# Editing an antibody Fv against a DUF551 protein

The starting design is an antibody Fv whose heavy chain (HC) and light chain (LC) sit across a patch of loops and strands on a DUF551 domain-containing protein from Enterobacteriaceae. All structures and outcomes here come from computation, and none has been measured in an experiment.

Target sequence: MLAAAPHDTPALNSVQSVVTVSDAWIPVSERMPIPGVDVLVAKEFFGPGDWRRKVGHVRHEDSGWNIYGASWAPTHWMPLPAAPQEVKGE

Starting design: VH: QVKLVQSGAEVKKPGASVKVSCKASGYTFTKYLIAWVRQAPGQGLEWIGEIHPKYGVTNYAQKFQGRATMTADTSTSTVYMELSSLRSEDTAVYYCAREDIKDNPFAVWGQGTTVTVSS VL: DIQMTQSPSSLSASVGDRVTITCQASQDIIGRLNWYQQKPGKAPKLLIYYANKLESGVPSRFSGSGSGTDYTFTISSLQPEDIATYYCQQGQGRSFTFGGGTKVEIK

Here is the predicted structure of the unmutated complex.
């Protein structure tokens, strides 16, 4: 009986579509994100471990944060993960 | 001093596309977002979207997503807005405006470009 | 998108009257609200930004106030040259939506 082994479709032979996401928060003093691109933002308020996190973007190269639902300026940011992979509407 | 000068009036048929230009002068073009706002005859102001000229990052109002395309040419300090699949409801004056760095108001506006869509 | 409800859509007032125009946002815009004046055939002109800051060169009879979702624009003493349509605009969301406008006339 010919056992056609399922050919291994190389799951990784296509260029990886998953954005490499850093697990490290980036201080705004070290590097700012590209303006207009939404990122995760964070600021520690007055209690140890009171890190508040939201989504926002910088509007200009050196200032002008818009945080959705907040007016504070973040101290740290990191890239958002890629959007869910389902692109076809049904 | 700071100035935005737009291209001239356009007359288009339904289904066509139009591309309006906005040439900036008197400031560092790459530091400021440019927005596009339109106004149909007798109607209010409608925000279409924005572009960051240095990075090419765009953001469109949901209504225009898929029909509006904004680009920038830093060598000529010019922003373009293209609107496709035109309908009679797209008849309007189209403005470009520069977003101020502080608090994001539009203090500088182009003179407007009239686009007429008629059969 | 954040909806902006502007009231009234039109009004008539006498020279010297106090005129009040309101805008209500569908969600908190944290003071990121601008006011524009537009005269026929002209581009809009910025008067007030960030709820209550007067743009340079704008007469002090124009003012703004409010917070959260509720904002007010005031002309303390209406002048003949203030005949125009006035628009609010929010700058908090991804789309910077405008109110529907208020046409101001002298009776």

Residues are numbered sequentially along each chain, not by an antibody scheme. Target R59 is central to the site, forming salt bridges with HC E50 and HC E99 while HC L33 and LC F96 lie against it. CDR-H2 covers target I34 to V37 and reaches target E61, and CDR-H3 meets target H60 and N66. The LC hydrogen-bonds along the target's W65 to I67 strand and rests on the loop that follows.

Each variant is made from, and compared with, the incumbent: the best design so far.

## 1. LC R32N

LC R32N is predicted to bind more weakly than the starting design. The CDR-L1 arginine hydrogen-bonds to the backbone of target W65 and to target N66, which it also lies against. With asparagine, the Fv cannot be placed reliably, so its contacts are unknown. The shorter side chain plausibly fails to reach the strand. LC R32 stays.

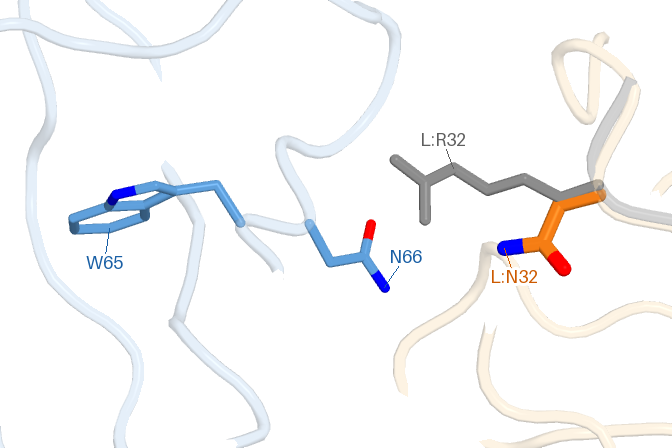
LC R32N is shown with the old side chain in gray, the new one in orange, and target W65 and N66 in blue. In every panel, a dashed line is a polar contact in that particular model; the description keeps to bonds found in a majority of the models.

## 2. HC Y55F and LC R94Y

Together, HC Y55F and LC R94Y make a poorer predicted binder. HC Y55 covers target I34 and P35 and hydrogen-bonds to target E61. LC R94 forms a salt bridge with target D38, hydrogen-bonds to the target's H57 and G36 backbone, and leans on target Y68.

The edits remove a hydroxyl and a positive charge, but the variant has no trustworthy docked structure, and neither edit can be blamed alone. Both are dropped.

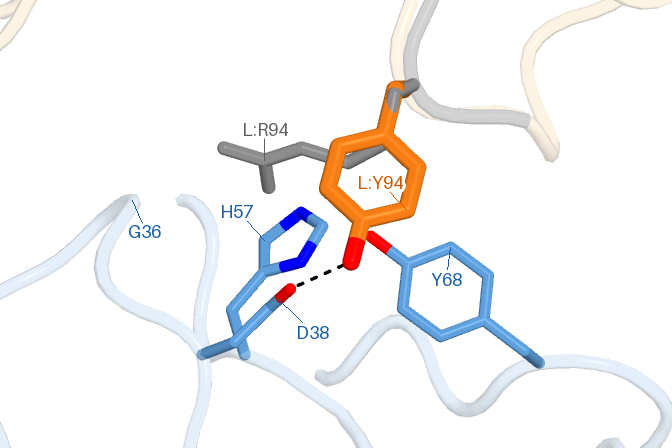
LC R94Y is shown with target G36, D38, H57 and Y68.

## 3. HC L33F

With HC L33F, the modelled interaction gets stronger. Leucine at this CDR-H1 position contacts only target R59, whereas phenylalanine also reaches target P35 and G36. Elsewhere, HC Y55 settles against target E61, and LC I30 against target G69.

Proline and glycine offer surfaces that a flat ring can approach closely. That fit may contribute, as may the adjustments around it. This variant becomes the incumbent.

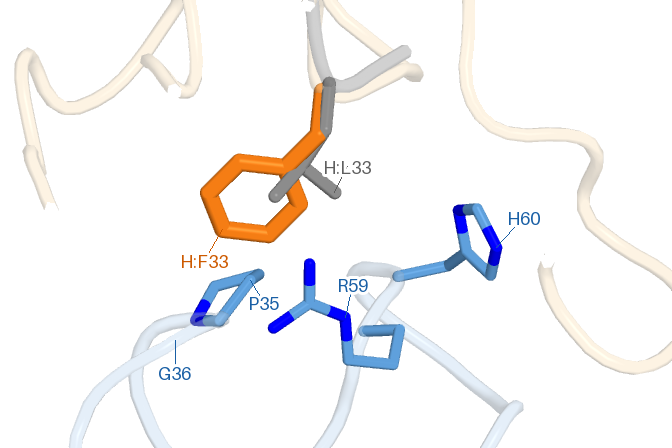
HC L33F is shown beside target P35, G36, R59 and H60.

## 4. LC I30F

LC I30F is a better predicted binder. Both side chains lie on the same loop, target G69, A70 and S71. HC N104 gains a hydrogen bond to target H60, while LC R32 loses its bond to target N66.

Since the edited residue keeps its partners, the contacts give no clear cause. The broader ring may cover these small residues more fully. LC F30 joins HC F33 in the incumbent.

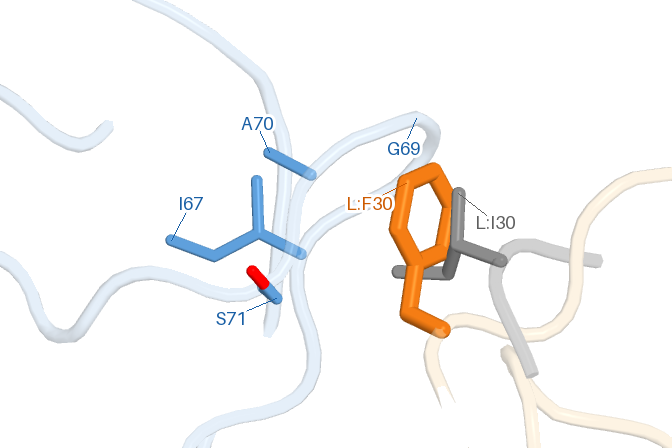
LC I30F appears with target I67, G69, A70 and S71.

## 5. LC Q92L

The modelled interaction gets weaker with LC Q92L. This CDR-L3 glutamine hydrogen-bonds to the backbone of target I67, whereas leucine only grazes target N66 and I67. A hydrocarbon side chain cannot replace the amide's hydrogen bond, which probably explains the loss. The incumbent stands.

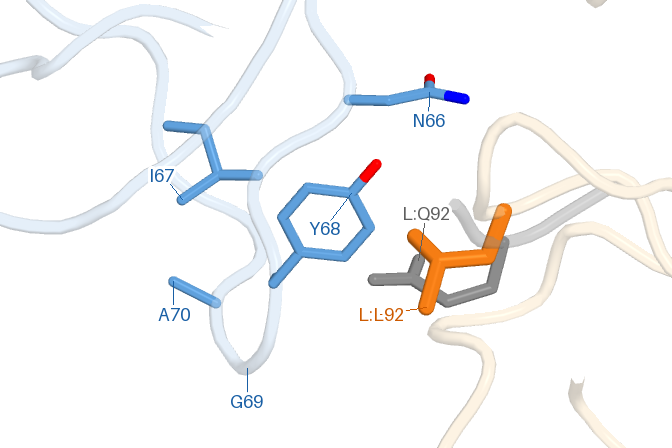
LC Q92L is drawn with the target stretch from N66 to A70.

## 6. HC E99M and LC G93E

Combining HC E99M with LC G93E leaves predicted binding about the same. Methionine gives up the salt bridge to target R59 and hardly meets that residue. LC G93 makes a backbone hydrogen bond to target N66, while the new glutamate lies against target Y68 and bonds to the target G69 backbone. Among other shifts, HC N104 moves its hydrogen bond from target H60 to N66.

A gain may offset a loss, or both edits may matter little. Neither is kept.

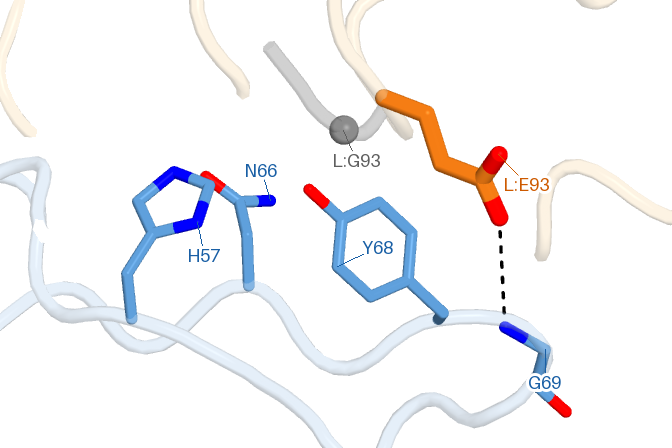
LC G93E is shown with target H57, N66, Y68 and G69.

## 7. HC K54R

HC K54R is predicted to bind about as tightly as the incumbent. Lysine and arginine each form a salt bridge from CDR-H2 to target E61, suggesting that either positive group suits this spot. The lysine stays.

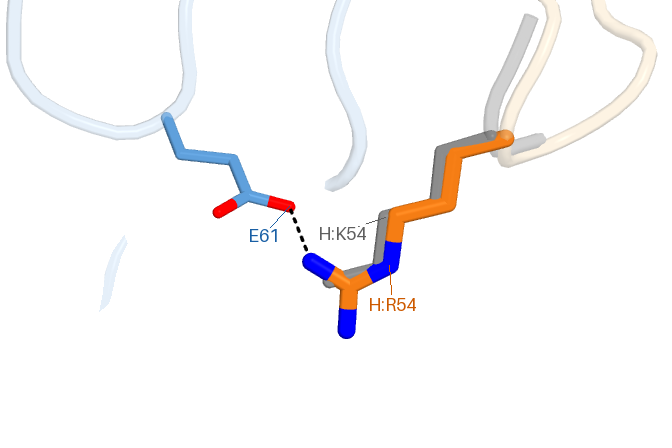
HC K54R is shown next to target E61.

## 8. LC Q92T

LC Q92T is a poorer predicted binder. The hydrogen bond to the target I67 backbone disappears, and threonine makes only glancing contact with target N66. LC R32 regains its bond to target N66, evidently without compensating.

Threonine is polar but short. Taken with leucine, it suggests that this position needs both a hydrogen-bonding group and enough length to deliver it. Glutamine is retained.

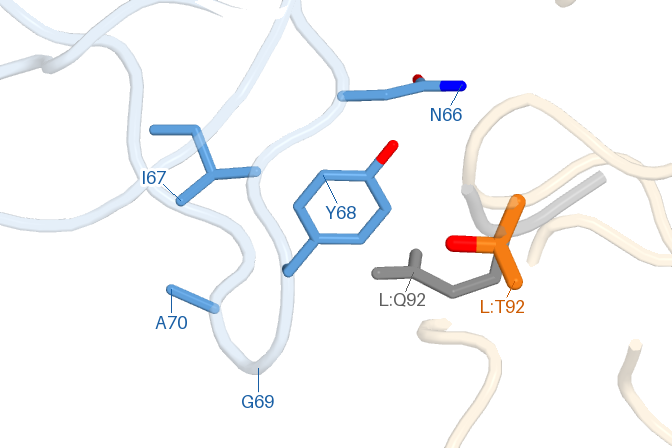
LC Q92T appears alongside target N66 to A70.

## 9. HC F33Y

With HC F33Y, the Fv is predicted to bind more weakly. Tyrosine keeps contact with target R59 but loses target P35 and G36. HC H52 also leaves target P35, HC N104 leaves target R59, and the HC D100 backbone loses its bond to target H60.

The only addition is a hydroxyl, which may be hard to accommodate at the ring's tip and so displace the ring and its neighbours. The edit is discarded.

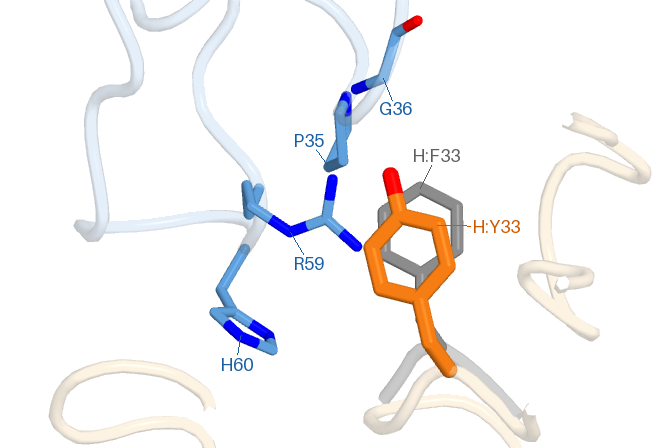
HC F33Y is drawn with target P35, G36, R59 and H60.

## 10. HC I101V

HC I101V makes no appreciable difference to the modelled interaction. Both residues rest against target H60 from CDR-H3, so isoleucine's extra carbon seems dispensable. The incumbent keeps HC I101.

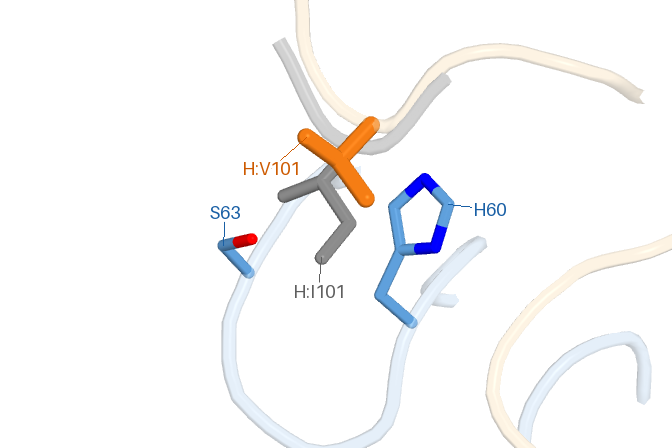
HC I101V is shown with target H60 and S63.

## 11. LC R94N

Predicted binding holds roughly steady with LC R94N. Asparagine gives up the salt bridge to target D38 and the bond to the target G36 backbone, but touches and hydrogen-bonds to target Y68. The LC G93 backbone gains a bond to target H57, while HC D100 loses its bond to target H60.

The salt bridge appears replaceable, perhaps because new polar contacts compensate. The edit is not carried forward.

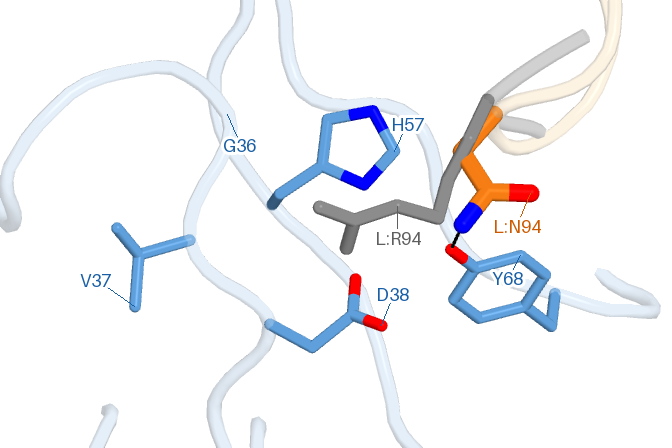
LC R94N is shown among target G36, V37, D38, H57 and Y68.

## 12. LC R94L

LC R94L is about as good a predicted binder as the incumbent. Leucine trades arginine's polar bonds for close contact with target G36, D38 and H57, and HC N59 picks up a hydrogen bond to the target G36 backbone.

Charged groups pay a price for shedding water, so the salt bridge may offer little net advantage over simple packing. LC R94 remains.

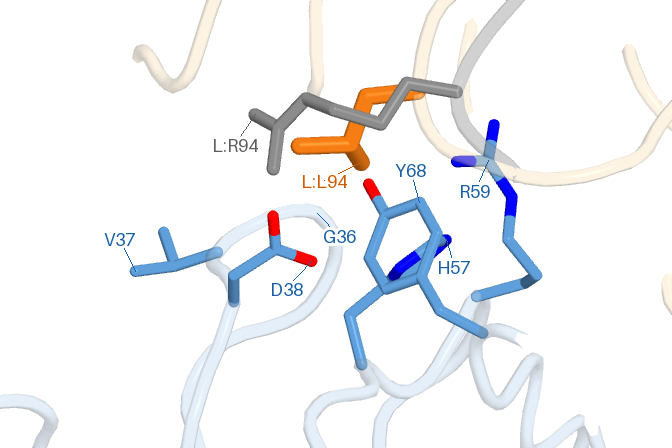
LC R94L appears with target G36, V37, D38, H57, R59 and Y68.

## 13. HC F33I

After HC F33I, the modelled interaction is essentially unchanged. Isoleucine loses target P35 and G36, keeps target R59 and adds target H60, which HC E99 now contacts too. HC D100 and HC N104 lose their hydrogen bonds to that histidine.

An aromatic ring is therefore not required, and a branched nonpolar residue seems to find an alternative fit. The incumbent keeps phenylalanine.

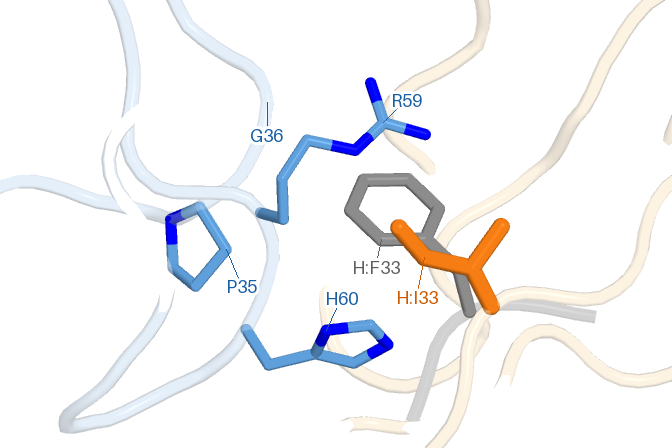
HC F33I is shown beside target P35, G36, R59 and H60.

## 14. LC R32H

LC R32H weakens the modelled interaction. Histidine loses the hydrogen bond to the target W65 backbone and only brushes target N66. The bonds from HC D100 and HC N104 to target H60 also vanish.

Like asparagine, histidine is shorter than arginine and usually uncharged, so reach, and possibly charge, seems to matter here. Arginine stays.

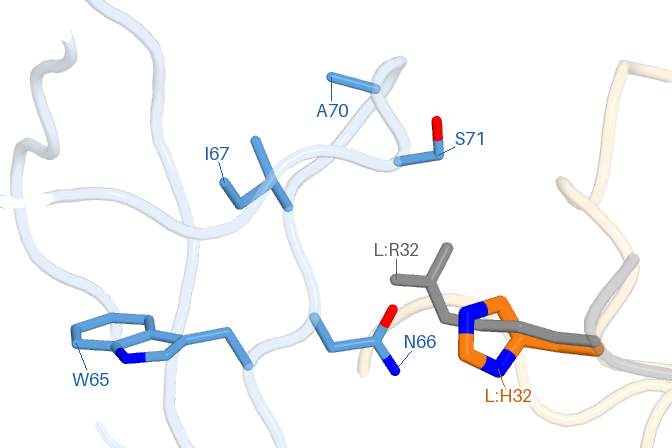
LC R32H is drawn with target W65, N66, I67, A70 and S71.

## 15. HC E50L and HC Y55K

The variant carrying HC E50L and HC Y55K is predicted to bind far more weakly. In the incumbent, HC E50 pairs with target R59, while HC Y55 spans target I34, P35 and E61 and hydrogen-bonds to that glutamate.

No dependable arrangement of the new complex emerges. Removing both a counter-charge and a broad ring plausibly undermines CDR-H2, but their shares cannot be separated. Both edits are dropped.

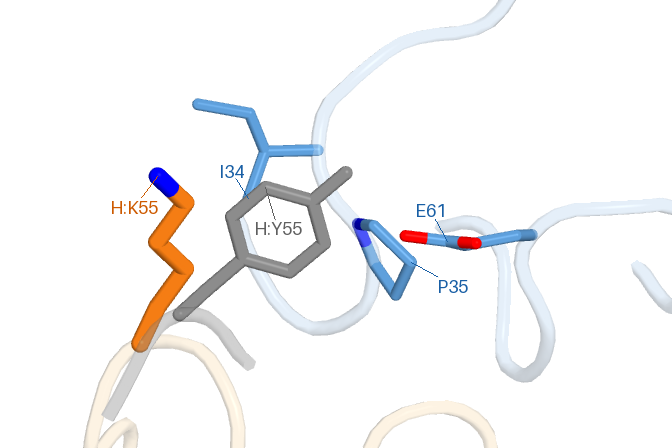
HC Y55K is shown with target I34, P35 and E61.

## 16. HC F33L and HC I101P

HC F33L with HC I101P gives a much poorer predicted binder. Leucine contacts target R59 and H60 but not target P35 or G36. Proline still touches target H60, although the neighbouring HC D100 backbone loses its bond there.

Similar shifts accompany the tolerated HC F33I, so the contacts do not explain so large a drop. Leucine reverses an earlier gain and proline may constrain CDR-H3 unfavourably, but neither is isolated here. The incumbent stands.

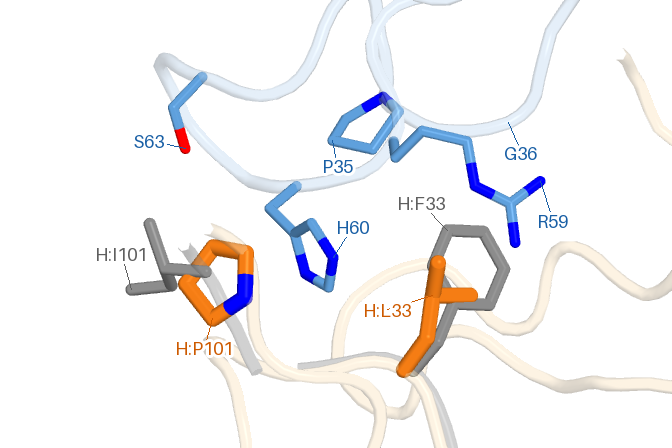
HC F33L and HC I101P appear with target P35, G36, R59, H60 and S63.

## 17. LC F30Y

LC F30Y leaves predicted binding about level. Tyrosine covers target G69, A70 and S71 as phenylalanine does, and adds a hydrogen bond to the target G69 backbone. That bond may merely replace one with water, yielding little net benefit. LC F30 is kept.

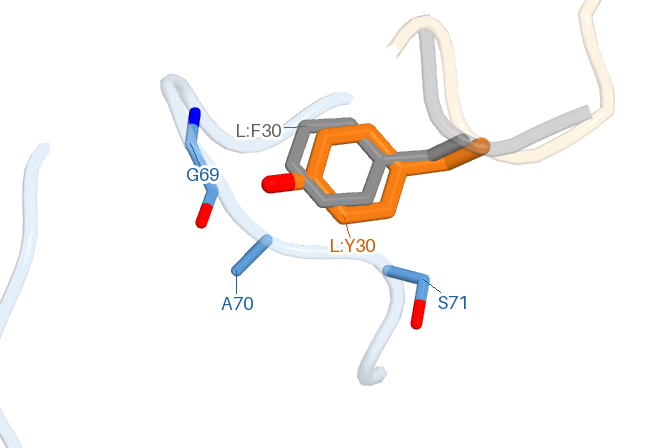
LC F30Y is shown against target G69, A70 and S71.

## 18. HC F33W and LC G91K

With HC F33W and LC G91K, the Fv is predicted to bind more tightly. Tryptophan keeps the contacts with target P35, G36 and R59 and adds a hydrogen bond to the target R59 backbone. Lysine preserves glycine's backbone bond to target N66 but brings a positive charge near target R59. HC E99 gains contact with target H60, while HC D100 loses its bond there.

The indole, a broad ring with an NH donor, is chemically well suited, whereas the lysine looks potentially repulsive. Still, neither is tested alone, so the gain belongs to the pair. Both enter the incumbent.

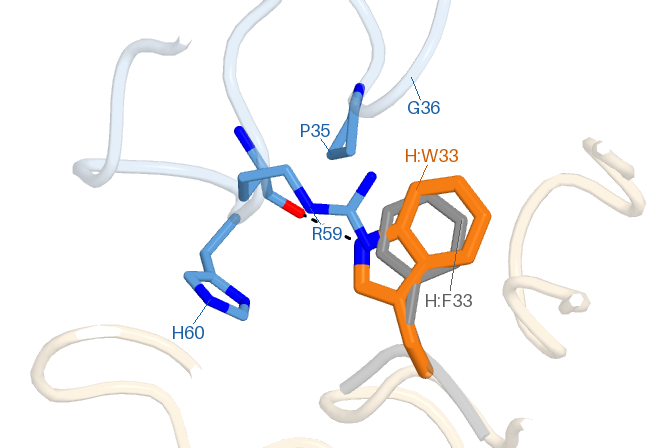
HC F33W is drawn with target P35, G36, R59 and H60.

## The resulting design

Variant 18 is the best overall, differing from the start by HC L33W, LC I30F and LC G91K. It is a far better predicted binder than the starting design, though confidence in its modelled interface is only moderate.

Final design: VH: QVKLVQSGAEVKKPGASVKVSCKASGYTFTKYWIAWVRQAPGQGLEWIGEIHPKYGVTNYAQKFQGRATMTADTSTSTVYMELSSLRSEDTAVYYCAREDIKDNPFAVWGQGTTVTVSS VL: DIQMTQSPSSLSASVGDRVTITCQASQDIFGRLNWYQQKPGKAPKLLIYYANKLESGVPSRFSGSGSGTDYTFTISSLQPEDIATYYCQQKQGRSFTFGGGTKVEIK

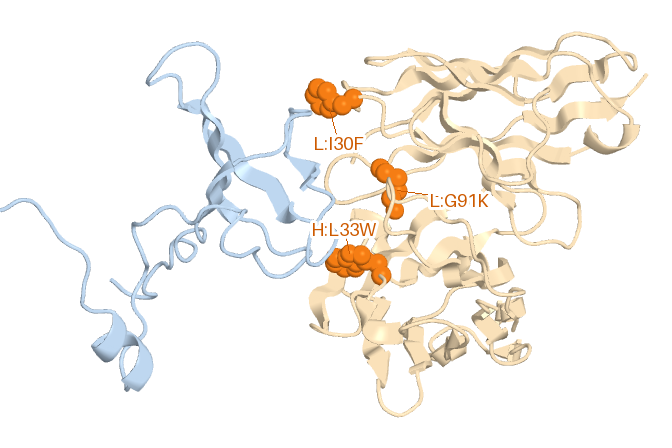
The whole final complex shows the target in pale blue and the binder in pale orange, with side chains that differ from the start as orange spheres.

## What this target wants

The predictions favor covering the target's loops while keeping hydrogen bonds to its strand backbone. HC position 33 suits a largely nonpolar side chain beside target R59: phenylalanine and isoleucine fare similarly, and tryptophan does best in company with LC K91. At LC position 30, they favor phenylalanine or tyrosine over target G69 to S71. Along the strand, they favor the long polar side chains of LC R32 and LC Q92, which reach target W65 and I67.

There is more freedom elsewhere. HC position 54 accepts lysine or arginine, HC position 101 isoleucine or valine, and LC position 94 arginine, asparagine or leucine.

The predictions argue against shortening LC R32 or LC Q92, and against tyrosine or leucine at HC position 33. With less certainty, because the evidence comes from paired edits, they favor keeping the acidic HC E50 beside target R59 and the aromatic HC Y55 over target I34 and P35, and avoiding proline at HC position 101.